The target was an N-acetyltransferase from Mesorhizobium, or possibly one domain of it. The site combined a glutamate-rich helix with neighbouring strands and loops, where hydrophobic side chains lay among charged ones.

Target sequence: MFSIAWGTVPEINEGIAEFVGARIEGGYRGFGEHMSMAVLDGERLVAGLVFHNYSPETGVIEFSAASSSERWLTRPVLWAMFDYAFNQAKCQMVLMRVSELNRTWNGRGIRRILRAYGFKETRIDDLRGRGIAEMVYTLTDEAWASNGFHRQHAKEARIAA

The starting binder was a 122-residue nanobody: QVQLQESGGGLVQPGGSLRLSCAASGFTLSDYFMSWVRQAPGEGREWVSRISFDGSLTYYADSVKGRFTIARDNVKNTLYLLMDSLKSDDTAVYYCARVKISSNPDGGESYWGQGTQVTVSS

Here is the predicted structure of the unmutated complex.
């Protein structure tokens, strides 16, 4: 069972972002101001997430993610990701930007999971250069609140409160 | 079988240099932040240096900053500590360790090698 640690310690925050940046296209350039989250198997880092490009004026935040393991997107992990964005940061929308050429994205089944989770997929031709599309994934707070993935988790959270 | 094996310690004169190595087996080093810590006789453990997953972020205790360099070779699954301008105060057993990732600032280290002795004496 995976556990979660937030990058509230600055060194850890930067290290998780480094893990993600090394594994995504263009990530070597960094994320600017960010908050990161680790997905752990015991003490081993198996996935990292970076929340960045926060716009309080529009209520939009972007996230980027990478893993060294499969099947890390469990319901508790998904809850933690979007609880941060929607409940703590008070965003109305979360987005991802992914190159259509991203081999990690296409090889991991993540697109299918996120589509089932309620993300809207939008193709923007030529946005990553002539002939190369950017795939933009958006999730609204309303879509998140109404998805079926969190019935059990929301029930468990109310009992723990 | 998780193992960390330190080597490269020895006796050196003040101002001298040493390179410590830490060979990891049974786990993939690049999945972990790594640290060097040391323990002088009769003292508690003192953190020396830390390095991020791919080595691009390095951190040093004030007492060694500018003199020590931490590095890693994830292909060889090995951690290094390059020690220059050694002082008698650097005499200790040196350990490599895995960093415990935690939301709390006092996460620390969670698994240790056997250590290698460094002795700096005139």

All structures and binding outcomes described here were computed rather than measured. Residues are numbered sequentially along each chain, not by an antibody scheme.

Target E11, I12, E14, G15, E18 and A22 were helical, L40, R44 and L45 lay in strands, and V9 and E43 in loops. The nanobody met them with its three binding loops, CDR1, CDR2 and CDR3. Every mutation was in the binder, and each mutant was built from and compared with the best design so far, called the template.

The first mutant was I101L/P105L, in CDR3. I101 rested against target I12 and L40, while P105 only grazed target V9. With these mutations, interaction with the target was predicted to be favoured, and the mutant became the template. L101 kept the same partners, and L105 reached target E11 and I12. Binder K100 gained contact with target E43, while binder F33 lost target I12. Extra hydrophobic cover from L105 plausibly helped, although neither mutation was tested alone.

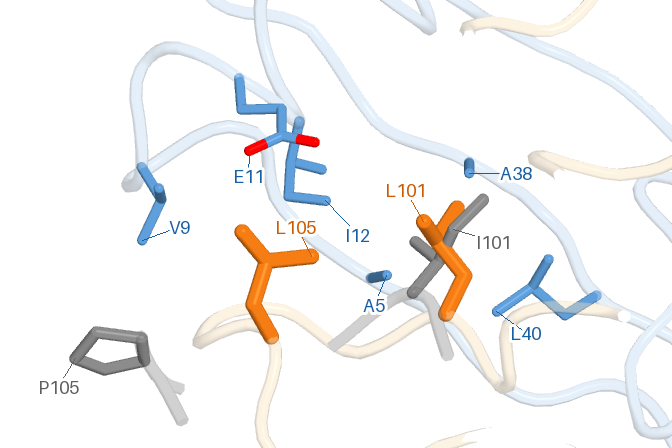
I101L/P105L near target V9, E11, I12 and L40, with old side chains in gray, new ones in orange and target residues in blue. These views use one predicted model apiece and draw its polar contacts as dashes; the text counts only contacts that most of the models share.

F33A/S52D changed a CDR1 ring lying against target E11 and G15, and a CDR2 serine hydrogen-bonded to target E18. Predicted binding deteriorated sharply, so the template stayed. No reliable bound structure emerged, but aspartate would probably repel target E18, and alanine may have left a gap.

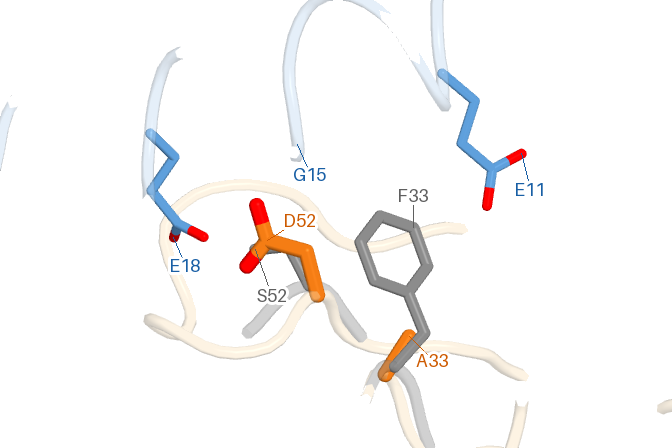
F33A/S52D laid onto the template's pose, beside target E11, G15 and E18.

In Y59N/K100S, the original CDR2 tyrosine leaned on target E11 and the CDR3 lysine on target E43. The direction of predicted binding was steeply downward, and the mutant was set aside. Its position on the target was uncertain. Both replacements were shorter and may have fallen short of the glutamates, and a positive charge was lost near an acidic surface.

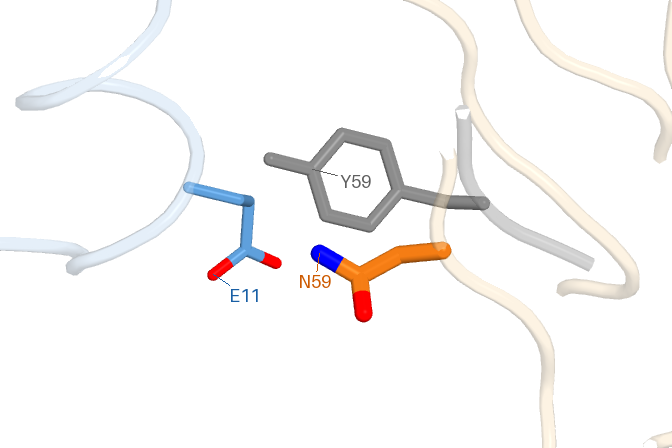
Y59N beside target E11.

R98F/L101H altered CDR3, where R98 had no consistent partner in this template and L101 touched target I12 and L40. Judged against the template, the modelled hold was far looser, and neither mutation was kept. With no dependable pose, the reason remained a guess: polar histidine may have suited the hydrophobic patch poorly, or phenylalanine may have disturbed the loop's base.

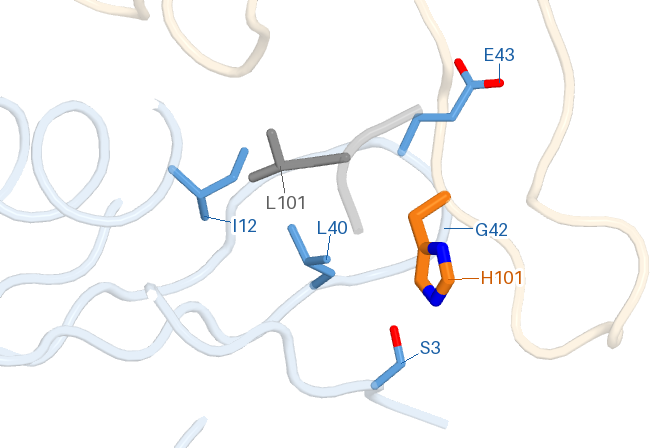
L101H laid onto the template's pose, near target I12, L40 and E43.

Next came F53L/N104V. In CDR2, F53 lay against target G15 and L45 and hydrogen-bonded through its backbone to target E18, while N104 in CDR3 just brushed target V9. The mutant was predicted to underperform the template and was dropped. V104 contacted target V9 and I12, but L53 retained only target L45. Backbone hydrogen bonds from binder D31 to target L45 and from binder D54 to target E18 also vanished, suggesting that the ring had helped seat both CDR1 and CDR2.

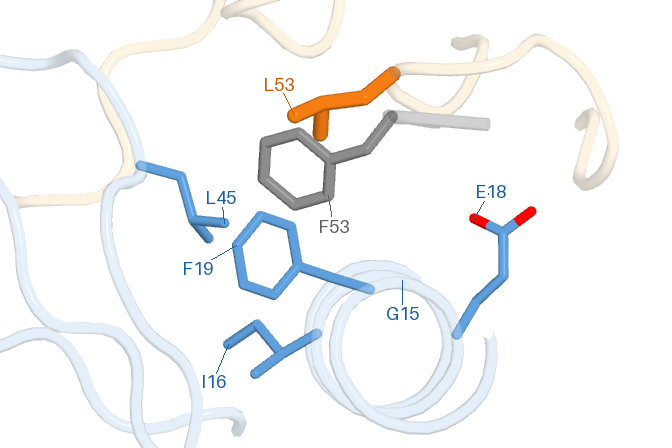
F53L among target G15, E18, F19 and L45.

F53L/Y59T again replaced the ring touching target G15 and L45, this time along with the tyrosine on target E11. Computed engagement was reduced relative to the template, which was retained. The mutant could not be placed with confidence. A second setback involving L53 hinted that phenylalanine mattered, though the missing tyrosine could also have been responsible.

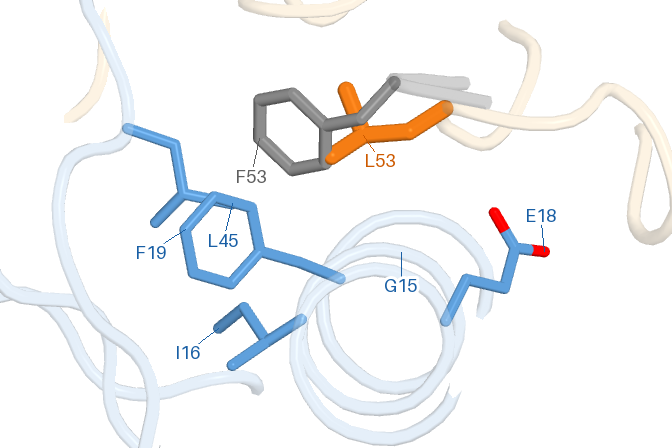
F53L with target G15, I16, E18 and L45.

D31G/S56T involved CDR1 and CDR2. D31 touched target R44 and shared a backbone hydrogen bond with target L45, while S56 lay against target E18 and bonded to it through backbone and side chain. Under this pair, interaction was predicted to be favoured, and it became the template. G31 gave up target R44 but kept the backbone bond, which needs no side chain, and T56 preserved the bonds to target E18. Removing a negative charge near an acidic site may have helped, but the contacts themselves offered no clear explanation.

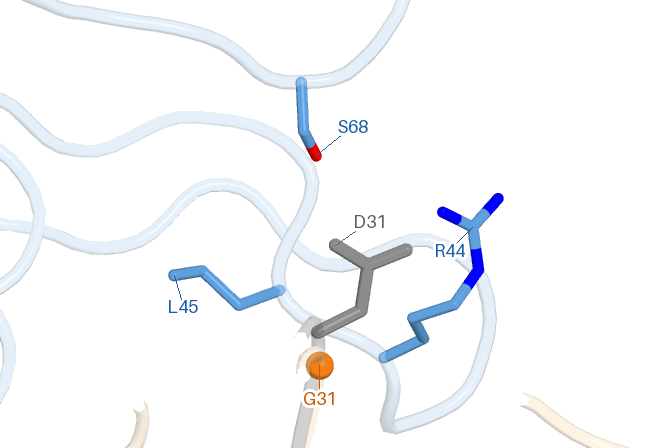
D31G beside target R44, L45 and S68.

F53H/L105D replaced the phenylalanine on target G15 and L45 and the leucine on target E11 and I12. The takeaway was a severe deterioration in predicted binding, and the template stood. No trustworthy pose was found. Both mutations made hydrophobic contact points more polar, and D105 would probably have faced the like charge of target E11.

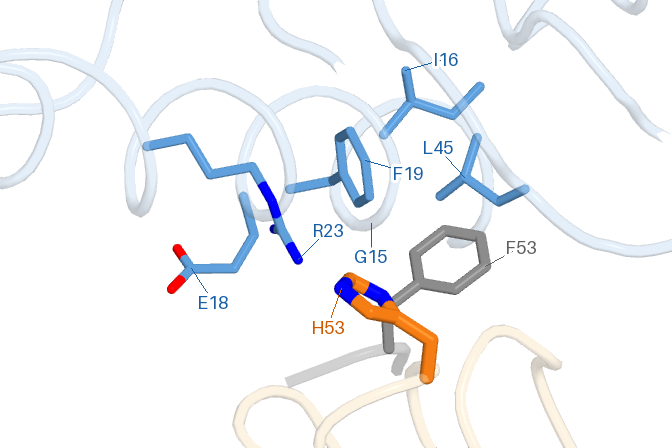
F53H near target G15, E18, F19 and L45.

In L57G/Y59K, the old CDR2 side chains lay along the helix, L57 on target E14 and Y59 on target E11. Expected binding moved far downward, so the pair was discarded. The bound arrangement was unresolved. Lysine might seem a natural partner for glutamate, but any attraction apparently failed to make up for the lost leucine and ring.

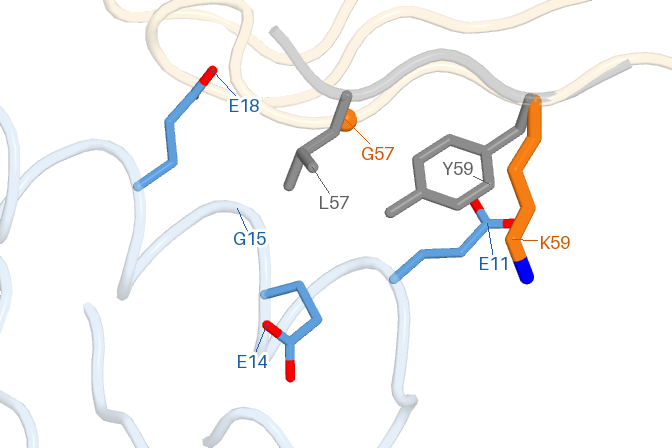
L57G/Y59K laid onto the template's pose, with target E11, E14, G15 and E18.

Y59L/N104Y changed the tyrosine on target E11 and the asparagine that now rested on target V9. Against the template, the predicted grip was much looser, and the mutant was not kept. L59 still touched target E11, while Y104 contacted target V9 and I12 and hydrogen-bonded to target E11. However, binder L105 lost both its partners. The bulky Y104 may have displaced it, and leucine may have been a poor substitute at position 59.

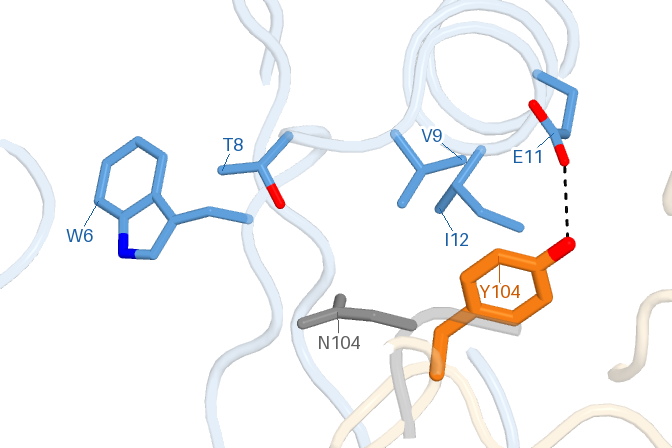
N104Y near target V9, E11 and I12.

F53M/N104F exchanged the ring on target G15 and L45 and the asparagine on target V9. This binder was predicted to fall far short of the template, which stayed in place. No convincing complex emerged. Flexible methionine may not have reproduced the flat ring at position 53, and a large residue at 104 may again have crowded binder L105.

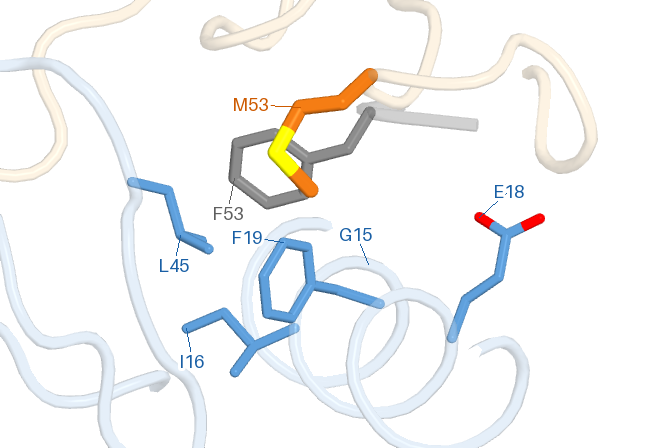
F53M among target G15, E18, F19 and L45.

D54V/S102T followed. In CDR2, D54 formed a salt bridge with target R23 and a backbone hydrogen bond to target E18, whose negative charge sat close to its own. In CDR3, S102 hydrogen-bonded to target E43. Modelled engagement improved, making this the new template.

V54 kept the backbone bond and the contact with target E18, whereas T102 only skimmed target A5 and L40. Target E43 gained a salt bridge with binder R98 and a hydrogen bond with binder S110, although binder F53 and L101 each lost a backbone bond. Relief of charge repulsion may have outweighed the lost bridge to target R23, but the rearranged CDR3 contacts could also have contributed.

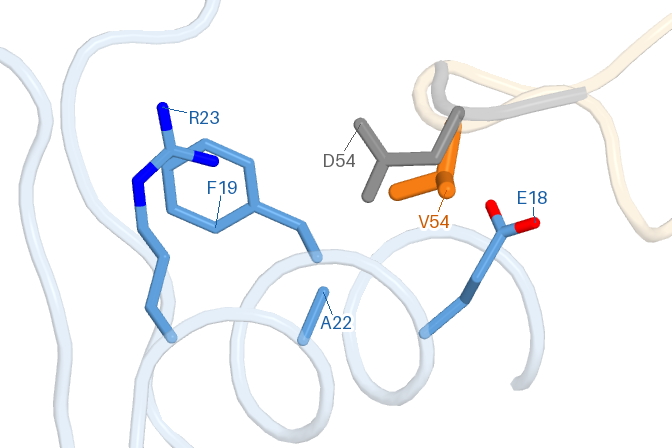
D54V beside target E18, F19, A22 and R23.

F33H/S110E altered the ring on target E11 and G15 and the CDR3 serine bonded to target E43. Interaction was predicted to be disfavoured, leaving the template unchanged. H33 made only glancing contact, and E110 had no stable partner. Target E43 lost its bridge to binder R98 and bonded instead to binder L101 and T102. The added glutamate may have repelled target E43 or competed for the arginine.

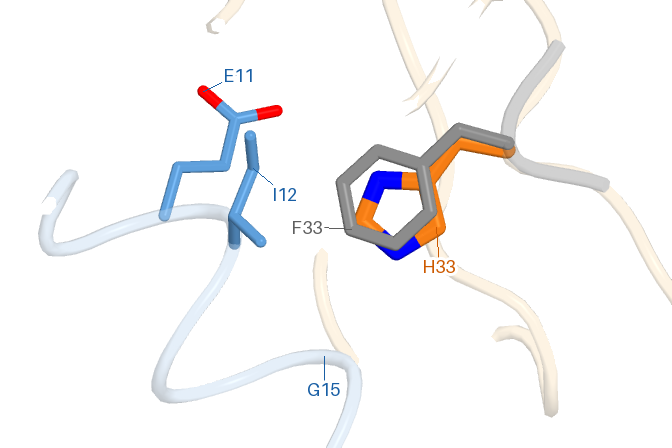
F33H near target E11, I12 and G15.

S52M/G55L changed two CDR2 residues that hydrogen-bonded to target E18, G55 through its backbone. Computed binding deteriorated greatly, and the mutant was rejected. There was no reliable structure to inspect. Methionine lacks serine's hydroxyl and leucine cannot easily adopt some of glycine's backbone angles, so either could have disrupted the turn around target E18.

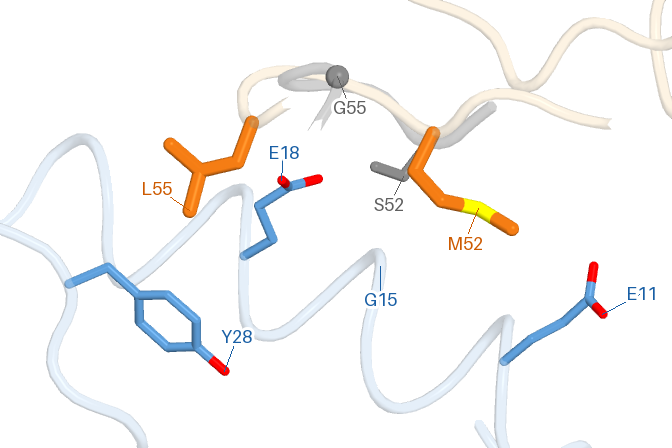
S52M/G55L with target E11, G15, E18 and Y28.

F33I/T56S replaced the ring on target E11 and G15 and returned position 56, hydrogen-bonded to target E18, to serine. Predicted binding moved upward, and the mutant became the template. S56 kept the same bonds, I33 made no consistent target contact, and binder F53 lost a contact with target I16. These contacts did not explain the gain, but the result showed that a ring at position 33 was dispensable here.

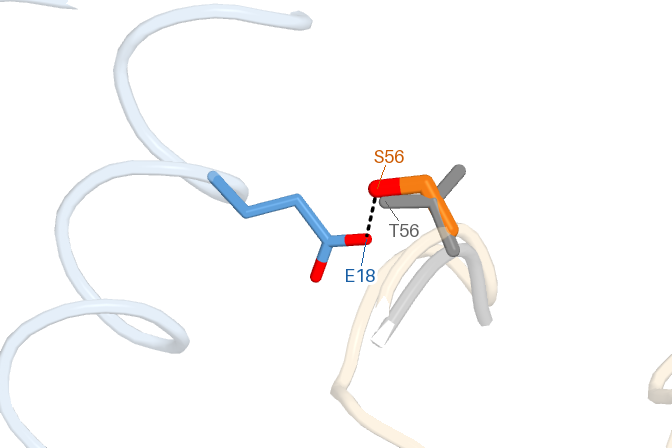
T56S beside target E18.

In V54Y/Y59K, the valine had touched target E18 and A22, and the tyrosine target E11. The modelled hold was far looser than the template's, so neither mutation was adopted. Y54 kept valine's contacts, reached target F19 and hydrogen-bonded to target R23, while K59 still lay against target E11. The added contacts did not account for the drop, and losing Y59 seemed the likelier cause, given the earlier mutants there.

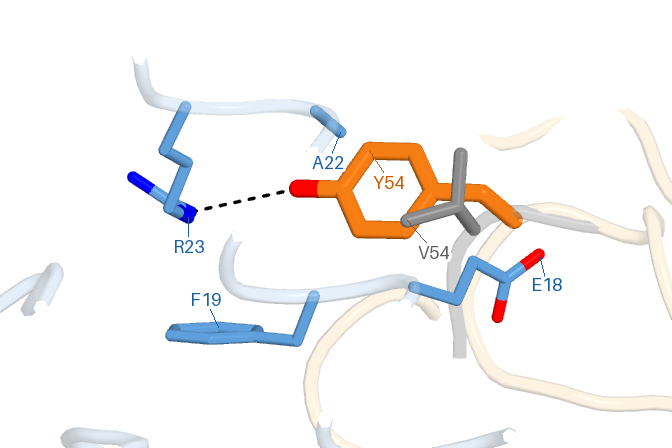
V54Y near target E18, F19, A22 and R23.

G31S/Y59L changed the glycine whose backbone bonded to target L45 and the tyrosine on target E11. The mutant was predicted to underperform the template by a wide margin and was set aside. S31 kept the bond and touched target R44, and L59 stayed on target E11. Binder S103 gained hydrogen bonds to target W6 and T8, but binder V54, L57 and N104 lost contact with target A22, E18 and V9, respectively. Replacing the tyrosine may have shifted how the nanobody sat.

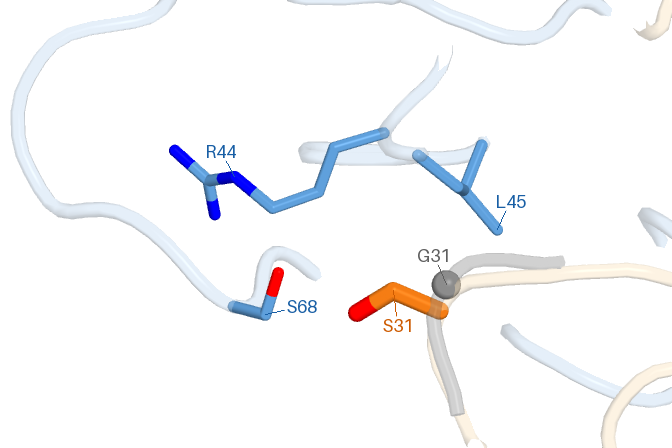
G31S beside target R44, L45 and S68.

The best design overall was the template that emerged from F33I/T56S. It differed from the start by D31G/F33I/D54V/I101L/S102T/P105L and was predicted to bind far better, with a confidently modelled interface.

Final sequence: QVQLQESGGGLVQPGGSLRLSCAASGFTLSGYIMSWVRQAPGEGREWVSRISFVGSLTYYADSVKGRFTIARDNVKNTLYLLMDSLKSDDTAVYYCARVKLTSNLDGGESYWGQGTQVTVSS

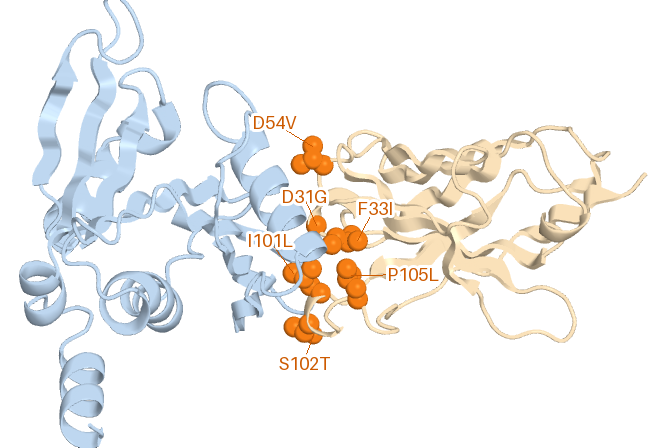
The whole final complex, with the target in pale blue, the binder in pale orange and side chains that differ from the start as orange spheres.

Taken together, the predictions favoured a CDR2 that surrounded target E18 with hydrogen bonds, using S52, a small hydroxyl side chain at 56 and the backbone of residues 53 to 56, including G55. Alongside these, they favoured uncharged valine at 54, phenylalanine at 53 against target G15 and L45, leucine at 57 on target E14, and tyrosine at 59 on target E11, which also paired with binder R50. In CDR3, leucines at 101 and 105 covered the hydrophobic patch at target I12 and L40, while binder R98, K100 and S110 met target E43. In CDR1, G31 sufficed for the backbone bond to target L45, and binder Y32 rested on target E43 and R44.

The predictions disfavoured mutants that replaced binder F53 or Y59, put acidic residues at 52, 105 or 110, made the CDR3 leucines polar, or added bulk at 52, 55 or 104. Because mutations always came in pairs, each of these single-position preferences remained an inference.